Biochemist: The target is an acylphosphatase from Planctomycetota: MQINNLYTINATFSGLVQGVGFRQSVLQIAQHFELKGRVKNLENGTVELIAEGYREKVDSFLKMVQNRFHNNITQLQVNVISSLGYVDYKIEY

The starting binder is a nanobody, numbered sequentially along its chain: DVQLQESGGGLVQAGGSLRLSCAASGSLDDAFIVGWWRQAPGKEREFVARILFGGSTLLADSVKGRFTISIDSAENTLALQMNRLKPEDTAVYYCFANRFGQYWGQGTQVTVSS

Here is the predicted structure of the unmutated complex.
Amino acid sequence: MQINNLYTINATFSGLVQGVGFRQSVLQIAQHFELKGRVKNLENGTVELIAEGYREKVDSFLKMVQNRFHNNITQLQVNVISSLGYVDYKIEY
Amino acid sequence: DVQLQESGGGLVQAGGSLRLSCAASGSLDDAFIVGWWRQAPGKEREFVARILFGGSTLLADSVKGRFTISIDSAENTLALQMNRLKPEDTAVYYCFANRFGQYWGQGTQVTVSS
């Protein structure tokens, strides 16, 4: 219903989040919501993602990821950022 | 824009209980995550407990079965009930919230004596 603005977020998930299918699930959920961006494992053991799309879809996406991995996440940092111009959603290695 | 203020710390004998509270200036119900970390002298900050949006809770293994985390929506406070305290629980306890920004309280000292 509300479709005024594109919404871009950077989110970093801490905990037991690598090696558990996290990135693949993020990709599948982001594609379901037609979001753009990417998800990447960081060397410090966290997973970082960028997601861009309509605000309500980005919010639903984050909630679904949190629900899917609720036993794995100890810390989550989410910030709103400027658009980075992604055209699809991908896993970065 | 969220200000967090901890209270309830103090000195307690081993085996005792304390309840920490964290008052927030903004709605905790709308946060993506809220919780508690602690830092003992000379150590890195460590995870204690957190609540995700939707109510899912997680506690660190070292406090599981002894600590309970909850939100009081009416008072807009985050609580940490600490039972069967041990000297190794001695630390400064920080509450945190993330709601499009990471916010931390100033910390409250908990000291557990034997």

The structures and binding outcomes we discuss are all computed, and none comes from an assay.

If we make R99Y in the binder's CDR3, do we lose affinity?

Structural biologist: Yes, predicted affinity falls. R99 has no lasting contact with the target, and the tyrosine variant cannot be placed reliably, so the contacts offer no explanation. The starting design remains the current lead.

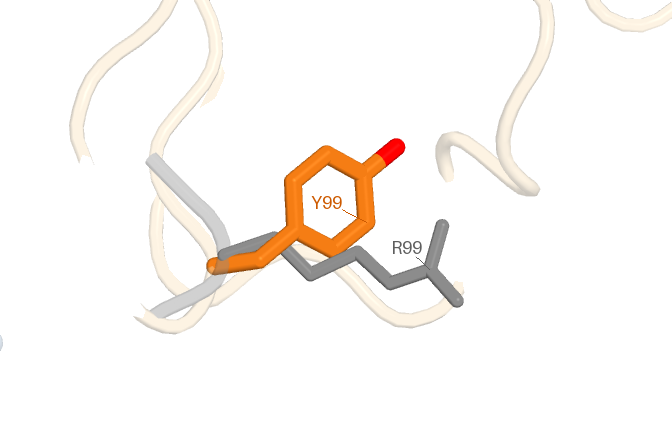
R99Y, with the old side chain gray and the new one orange; target residues would be blue, but none is near enough to draw. The close-ups each come from a single predicted structure, whose polar contacts are dashed; a bond that most other predictions lack is treated as absent in the text.

Biochemist: Does F53Y/N98Q, in CDR2 and CDR3, leave binding intact?

Structural biologist: Yes, and it is predicted to improve it. Y53 keeps the phenylalanine's contact with target K63 and adds N67, a polar stretch of helix that may suit a hydroxyl. Q98 retains the hydrogen bond to the target's V78 backbone and rests against that residue instead of Q77. Binder D30 also gains a salt bridge to target K63, though some contacts around target H70 to Q75 go. Neither edit can claim the gain alone, and the pair becomes the current lead.

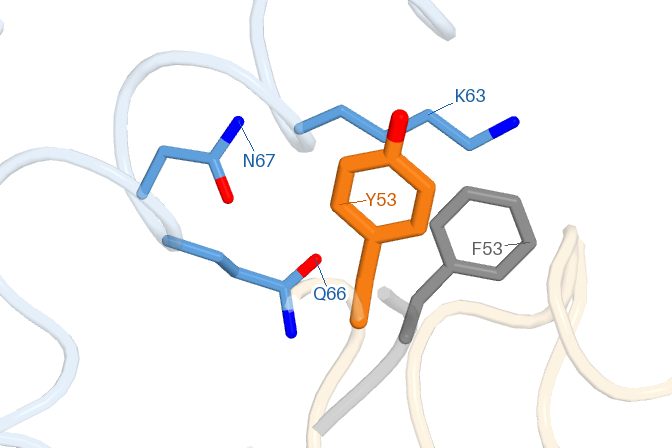
F53Y beside target K63, Q66 and N67.

Biochemist: Is S56L/Q98V likely to strengthen binding?

Structural biologist: No, it probably weakens it greatly, and no dependable complex emerges. In the current lead, CDR2's S56 hydrogen-bonds to the backbone of target H70, and Q98 to that of target V78. Two polar side chains become hydrocarbon, which may suit these sites poorly, but their effects cannot be separated.

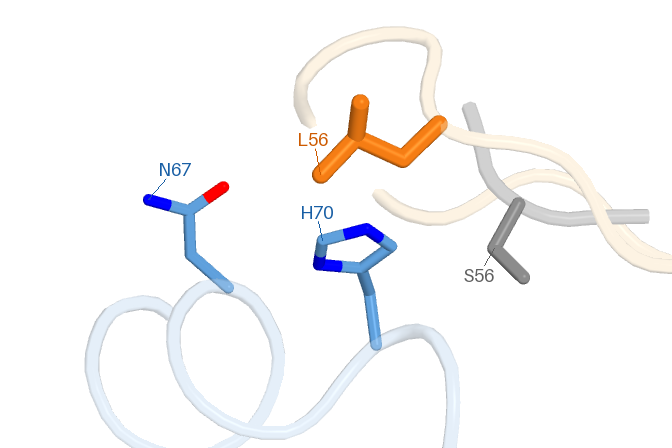
S56L near target N67 and H70.

Biochemist: Suppose F32G/Y53G were introduced. What would happen to binding?

Structural biologist: It would probably weaken sharply, with no credible docking arrangement. F32, in CDR1, lies against D59, L62 and K63 of the target helix, and Y53 covers its K63 and N67. Glycines remove both rings and loosen the loops, presumably leaving little to hold that helix.

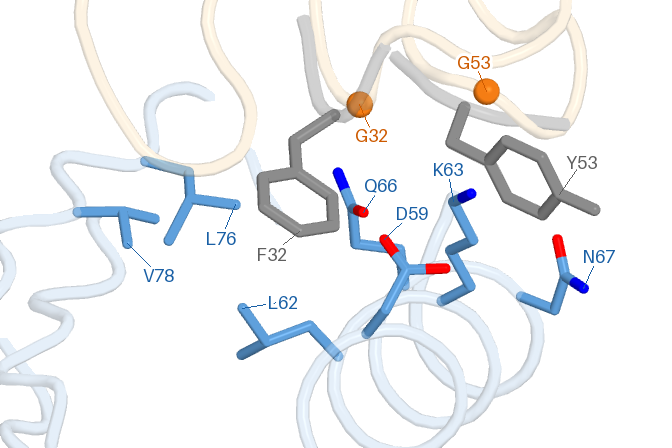
F32G/Y53G laid onto the earlier pose, around target D59, L62, K63, Q66 and N67.

Biochemist: If we make Y53N/Q98I, do we lose affinity?

Structural biologist: Yes, predicted affinity falls a long way, and the binder's position becomes uncertain. Asparagine offers less surface than tyrosine to target K63 and N67, while isoleucine puts a branched hydrocarbon where glutamine meets target V78. Either could be responsible, so the current lead keeps Y53 and Q98.

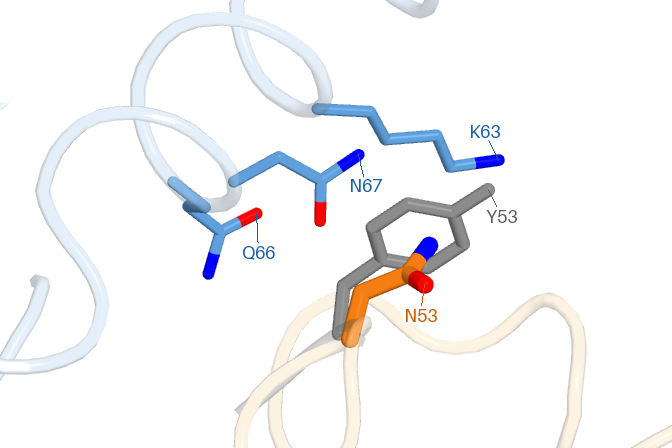
Y53N laid onto the earlier pose, near target K63, Q66 and N67.

Biochemist: Does S56T/L58I, both in CDR2, leave binding intact?

Structural biologist: Yes, and modelled binding improves. T56 preserves the hydrogen bond to the target's H70 backbone, and I58 sits against target T74 as leucine does. Binder L52 replaces binder R50 in touching T74. These conservative swaps may adjust the fit, though the contacts show no clear cause. Both enter the current lead.

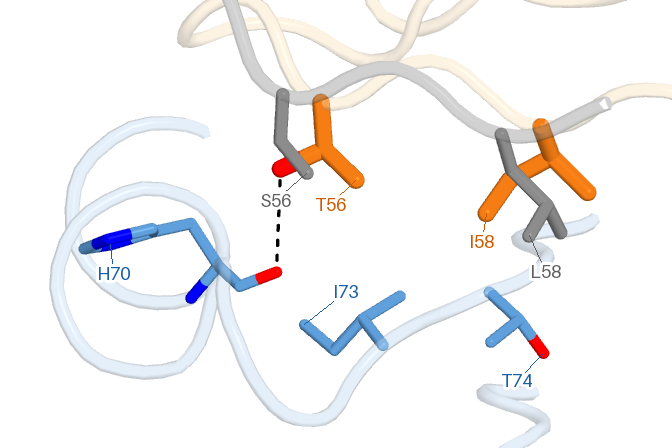
S56T/L58I beside target H70, I73 and T74.

Biochemist: Is I33L/T56S likely to strengthen binding?

Structural biologist: Yes, likely, and it becomes the current lead. In CDR1, I33 rests on target L76, whereas L33 only grazes Q75 and L76. The restored S56 touches target H70 without threonine's hydrogen bond. The benefit may lie further along the target strand, where binder Q98 now contacts Q77 and binder Q102 hydrogen-bonds to the V78 backbone.

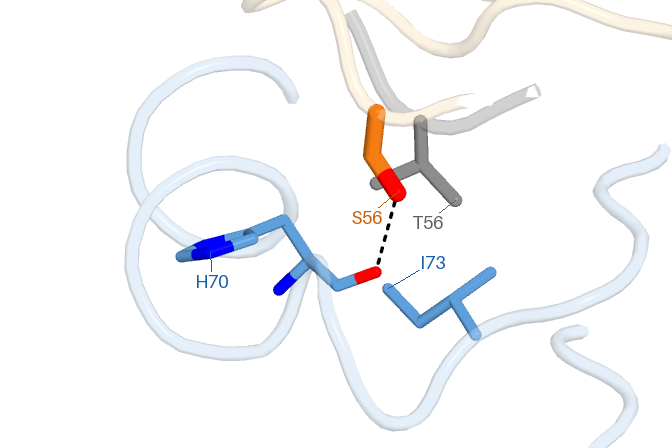
T56S beside target H70 and I73.

Biochemist: Suppose R99Y/F100Y were introduced into CDR3. What would happen?

Structural biologist: Binding would probably weaken. R99 by now has a salt bridge to target D59, although it lies near the target's positive R55 and K63; Y99 merely brushes target V78. F100 nestles among target Y7, I9, R55, V58, D59 and V80. Y100 hydrogen-bonds to D59 and touches V78 but leaves R55 and V58, and binder D30 loses hold of target K63. A hydroxyl may fit this largely hydrophobic patch badly, but the pair cannot establish that. Neither edit is kept.

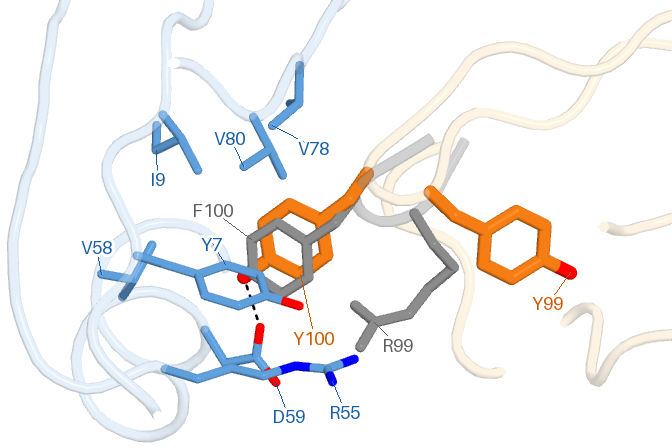
R99Y/F100Y among target Y7, I9, R55, V58, D59, V78 and V80.

Biochemist: If we make D29L/I58L/R99Y, do we lose affinity?

Structural biologist: No, we are predicted to gain it. CDR1's position 29 has no persistent target contact either way, and the restored L58 still meets target T74. Y99 again just skims target V78, giving up the D59 salt bridge but also the like-charge proximity to target R55 and K63. That relief might help, yet R99Y alone lowers predicted affinity in the starting design, so any benefit would depend on context. All three edits pass into the current lead.

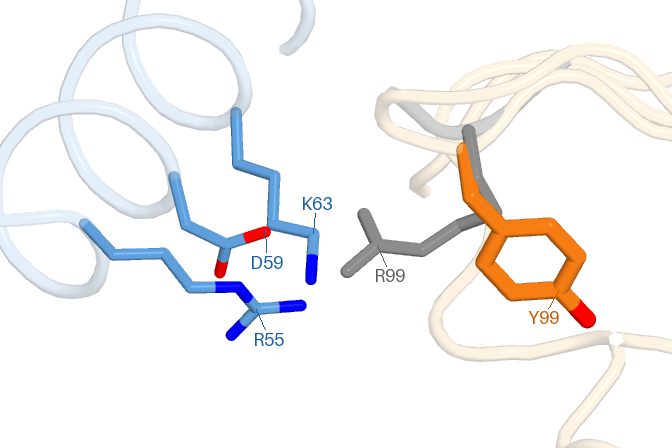
R99Y near target R55, D59 and K63.

Biochemist: Does F100Y by itself leave binding intact?

Structural biologist: No, it is predicted to impair it severely. The tyrosine again hydrogen-bonds to target D59 and trades target V58 for V78. Meanwhile binder F32 loses target D59, and binder D30 its backbone hydrogen bond to target K63. This step isolates the hydroxyl, and I infer that its new bond does not repay the disturbed fit against the helix. F100 stays.

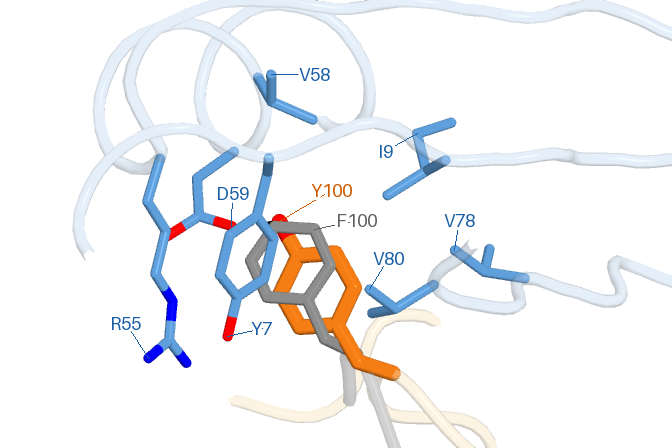
F100Y among target Y7, I9, R55, V58, D59, V78 and V80.

Biochemist: Is S56R likely to strengthen binding?

Structural biologist: No, it probably weakens it substantially. Serine makes only glancing contact with target H70, while arginine lies against it and hydrogen-bonds to target N71. Those added contacts don't explain the loss. With serine and threonine both accommodated, the site may simply prefer a small polar residue to a long, charged one.

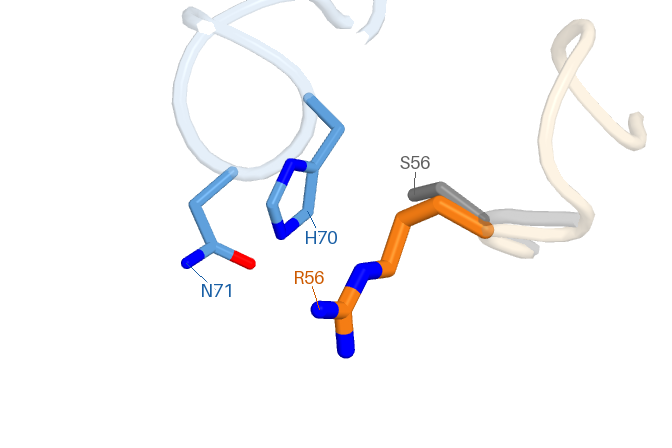
S56R beside target H70 and N71.

Biochemist: Suppose F32P/Y53V were introduced. What would happen to binding?

Structural biologist: It would probably fall steeply, and no trustworthy complex is found. F32 bridges the target's helix and its V78, with a backbone hydrogen bond to target Q66, while Y53 leans on target K63. Proline constrains the backbone and lacks an amide hydrogen, and neither it nor valine is likely to replace an aromatic face.

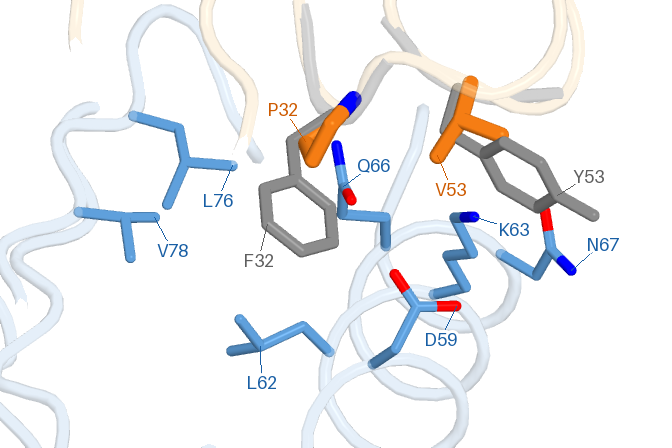
F32P/Y53V laid onto the earlier pose, around target L62, K63, Q66, N67 and V78.

Biochemist: If we make A31M in CDR1, do we lose affinity?

Structural biologist: No, the prediction is that we gain it. Neither alanine nor methionine keeps any regular contact with the target, but binder Y99 now lies against target D59 and hydrogen-bonds to it. The effect looks indirect, perhaps through the way CDR1 supports CDR3. M31 joins the current lead.

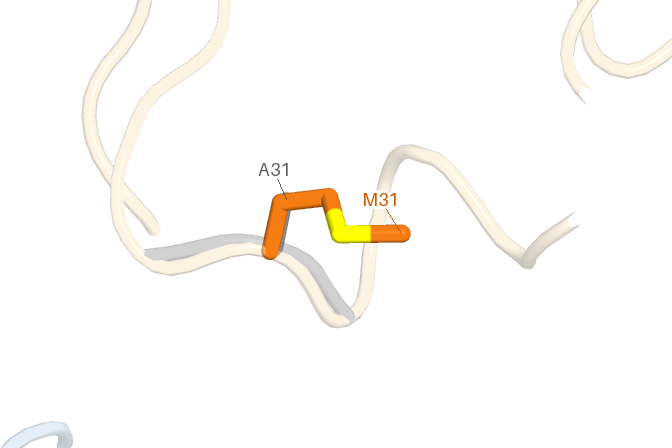
A31M, with no target residue near enough to draw.

Biochemist: Does F32I/Y99K leave binding intact?

Structural biologist: No, modelled binding suffers badly, and the binder has no well-defined placement. Isoleucine is hydrophobic but may not span target L62 and V78 as the ring does. Lysine could pair with target D59, tyrosine's partner, but would return positive charge near target R55 and K63. We cannot tell which matters more.

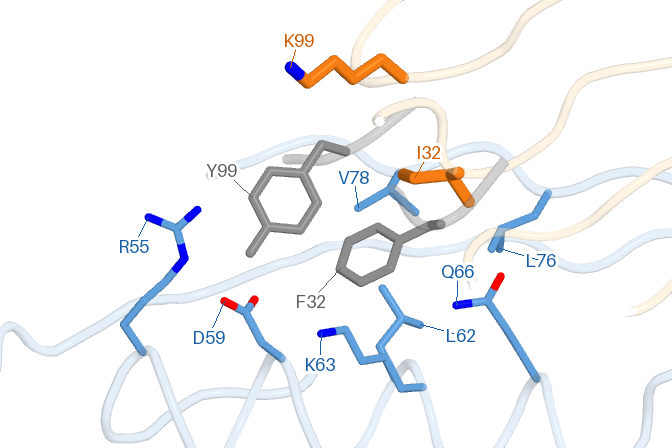
F32I/Y99K near target R55, D59, L62, K63, Q66 and V78.

Biochemist: Is R50M/F100L likely to strengthen binding?

Structural biologist: No, it probably weakens it drastically, leaving no convincing bound arrangement. R50, in CDR2, hydrogen-bonds to the backbone of target I73 and T74, which methionine's side chain cannot reproduce. Leucine may also underfill F100's site among target Y7, I9, V58 and V80. Either loss could account for the result.

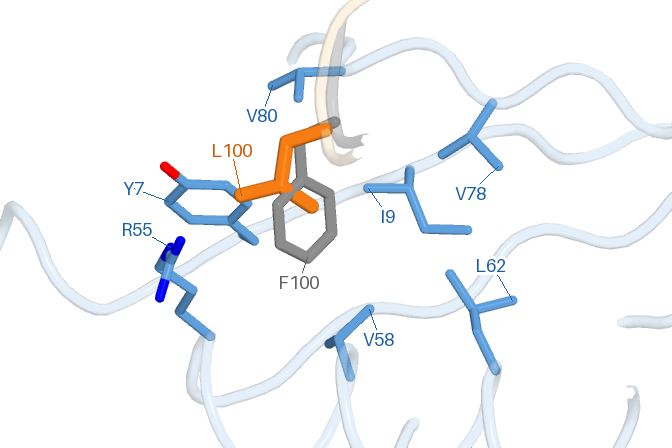
F100L laid onto the earlier pose, among target Y7, I9, R55, V58 and V80.

Biochemist: Suppose D30P/F32Y were introduced into CDR1. What would happen?

Structural biologist: Binding would probably be much weaker, although most contacts survive. P30 keeps the backbone hydrogen bond to target K63. Y32 still meets target L62, K63, Q66 and V78, adds L76, and hydrogen-bonds to D59, while binder S56 slips off target H70. A partly buried hydroxyl, a stiffer loop or the lost negative charge near K63 could be costly, but the contacts don't settle it.

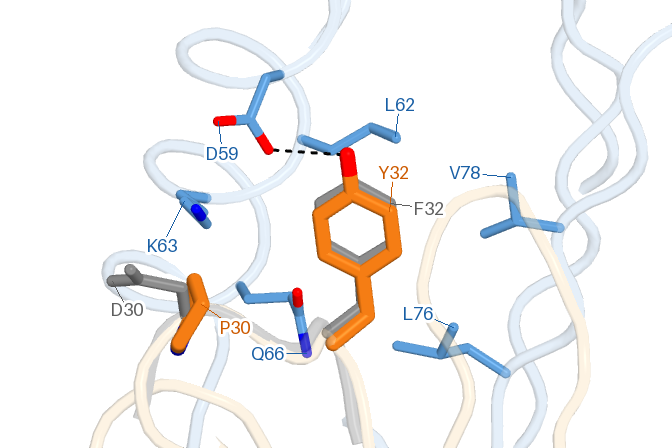
D30P/F32Y near target D59, L62, K63, Q66, L76 and V78.

Biochemist: If we make L33F/R50Y, do we lose affinity?

Structural biologist: Yes, predicted affinity drops heavily. F33 meets target L76 more fully than leucine does, but Y50 gives up arginine's backbone hydrogen bonds to target I73 and T74 and hardly reaches Q75 and L76. Binder S56, Q98 and Q102 also lose contacts with target H70, Q77 and N79, respectively. Two added rings may push the binder out of register, so neither is kept.

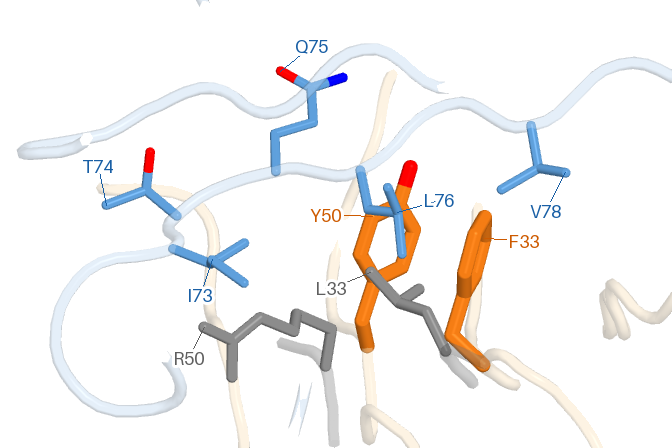
L33F/R50Y along target I73, T74, Q75, L76 and V78.

Biochemist: Which design comes out best overall?

Structural biologist: The current lead, carrying D29L/A31M/I33L/F53Y/N98Q/R99Y. It is predicted to bind far better than the starting design, with a confidently modelled interface.

Its sequence is: DVQLQESGGGLVQAGGSLRLSCAASGSLLDMFLVGWWRQAPGKEREFVARILYGGSTLLADSVKGRFTISIDSAENTLALQMNRLKPEDTAVYYCFAQYFGQYWGQGTQVTVSS

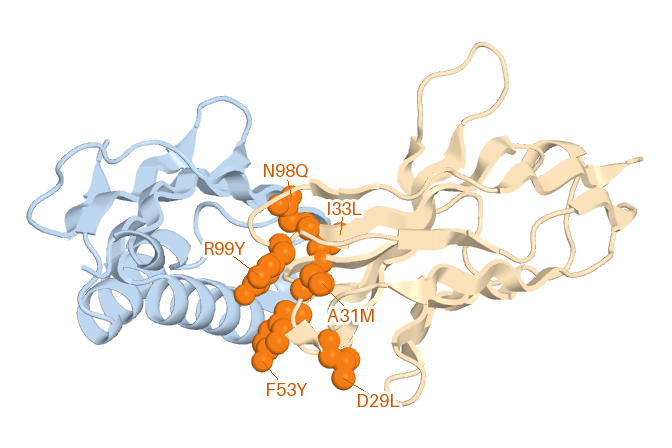
The final complex, with the target pale blue, the binder pale orange and side chains that differ from the start as orange spheres.

Biochemist: What does this target want from a binder?

Structural biologist: The predictions favor aromatic rings against its helix and neighboring strands. Binder F100 fills the patch around target Y7, I9, V58 and V80, F32 spans target L62 and V78, and Y53 covers target K63 and N67. Binder Y99 hydrogen-bonds to target D59, though it is favored only in a suitable context, here supported indirectly by M31.

Along the target's I73 to N79, they favor polar side chains able to reach the backbone: binder R50 at I73 and T74, and Q98 and Q102 at V78. Binder position 56 suits serine or threonine beside target H70, and 58 takes leucine or isoleucine against target T74.

The clearest things to avoid are tyrosine at binder position 100 and arginine at 56, each predicted to be very harmful alone despite adding a hydrogen bond. Replacing F32 or R50, shrinking Y53 or making Q98 hydrophobic is also disfavored, though that evidence comes only from paired edits.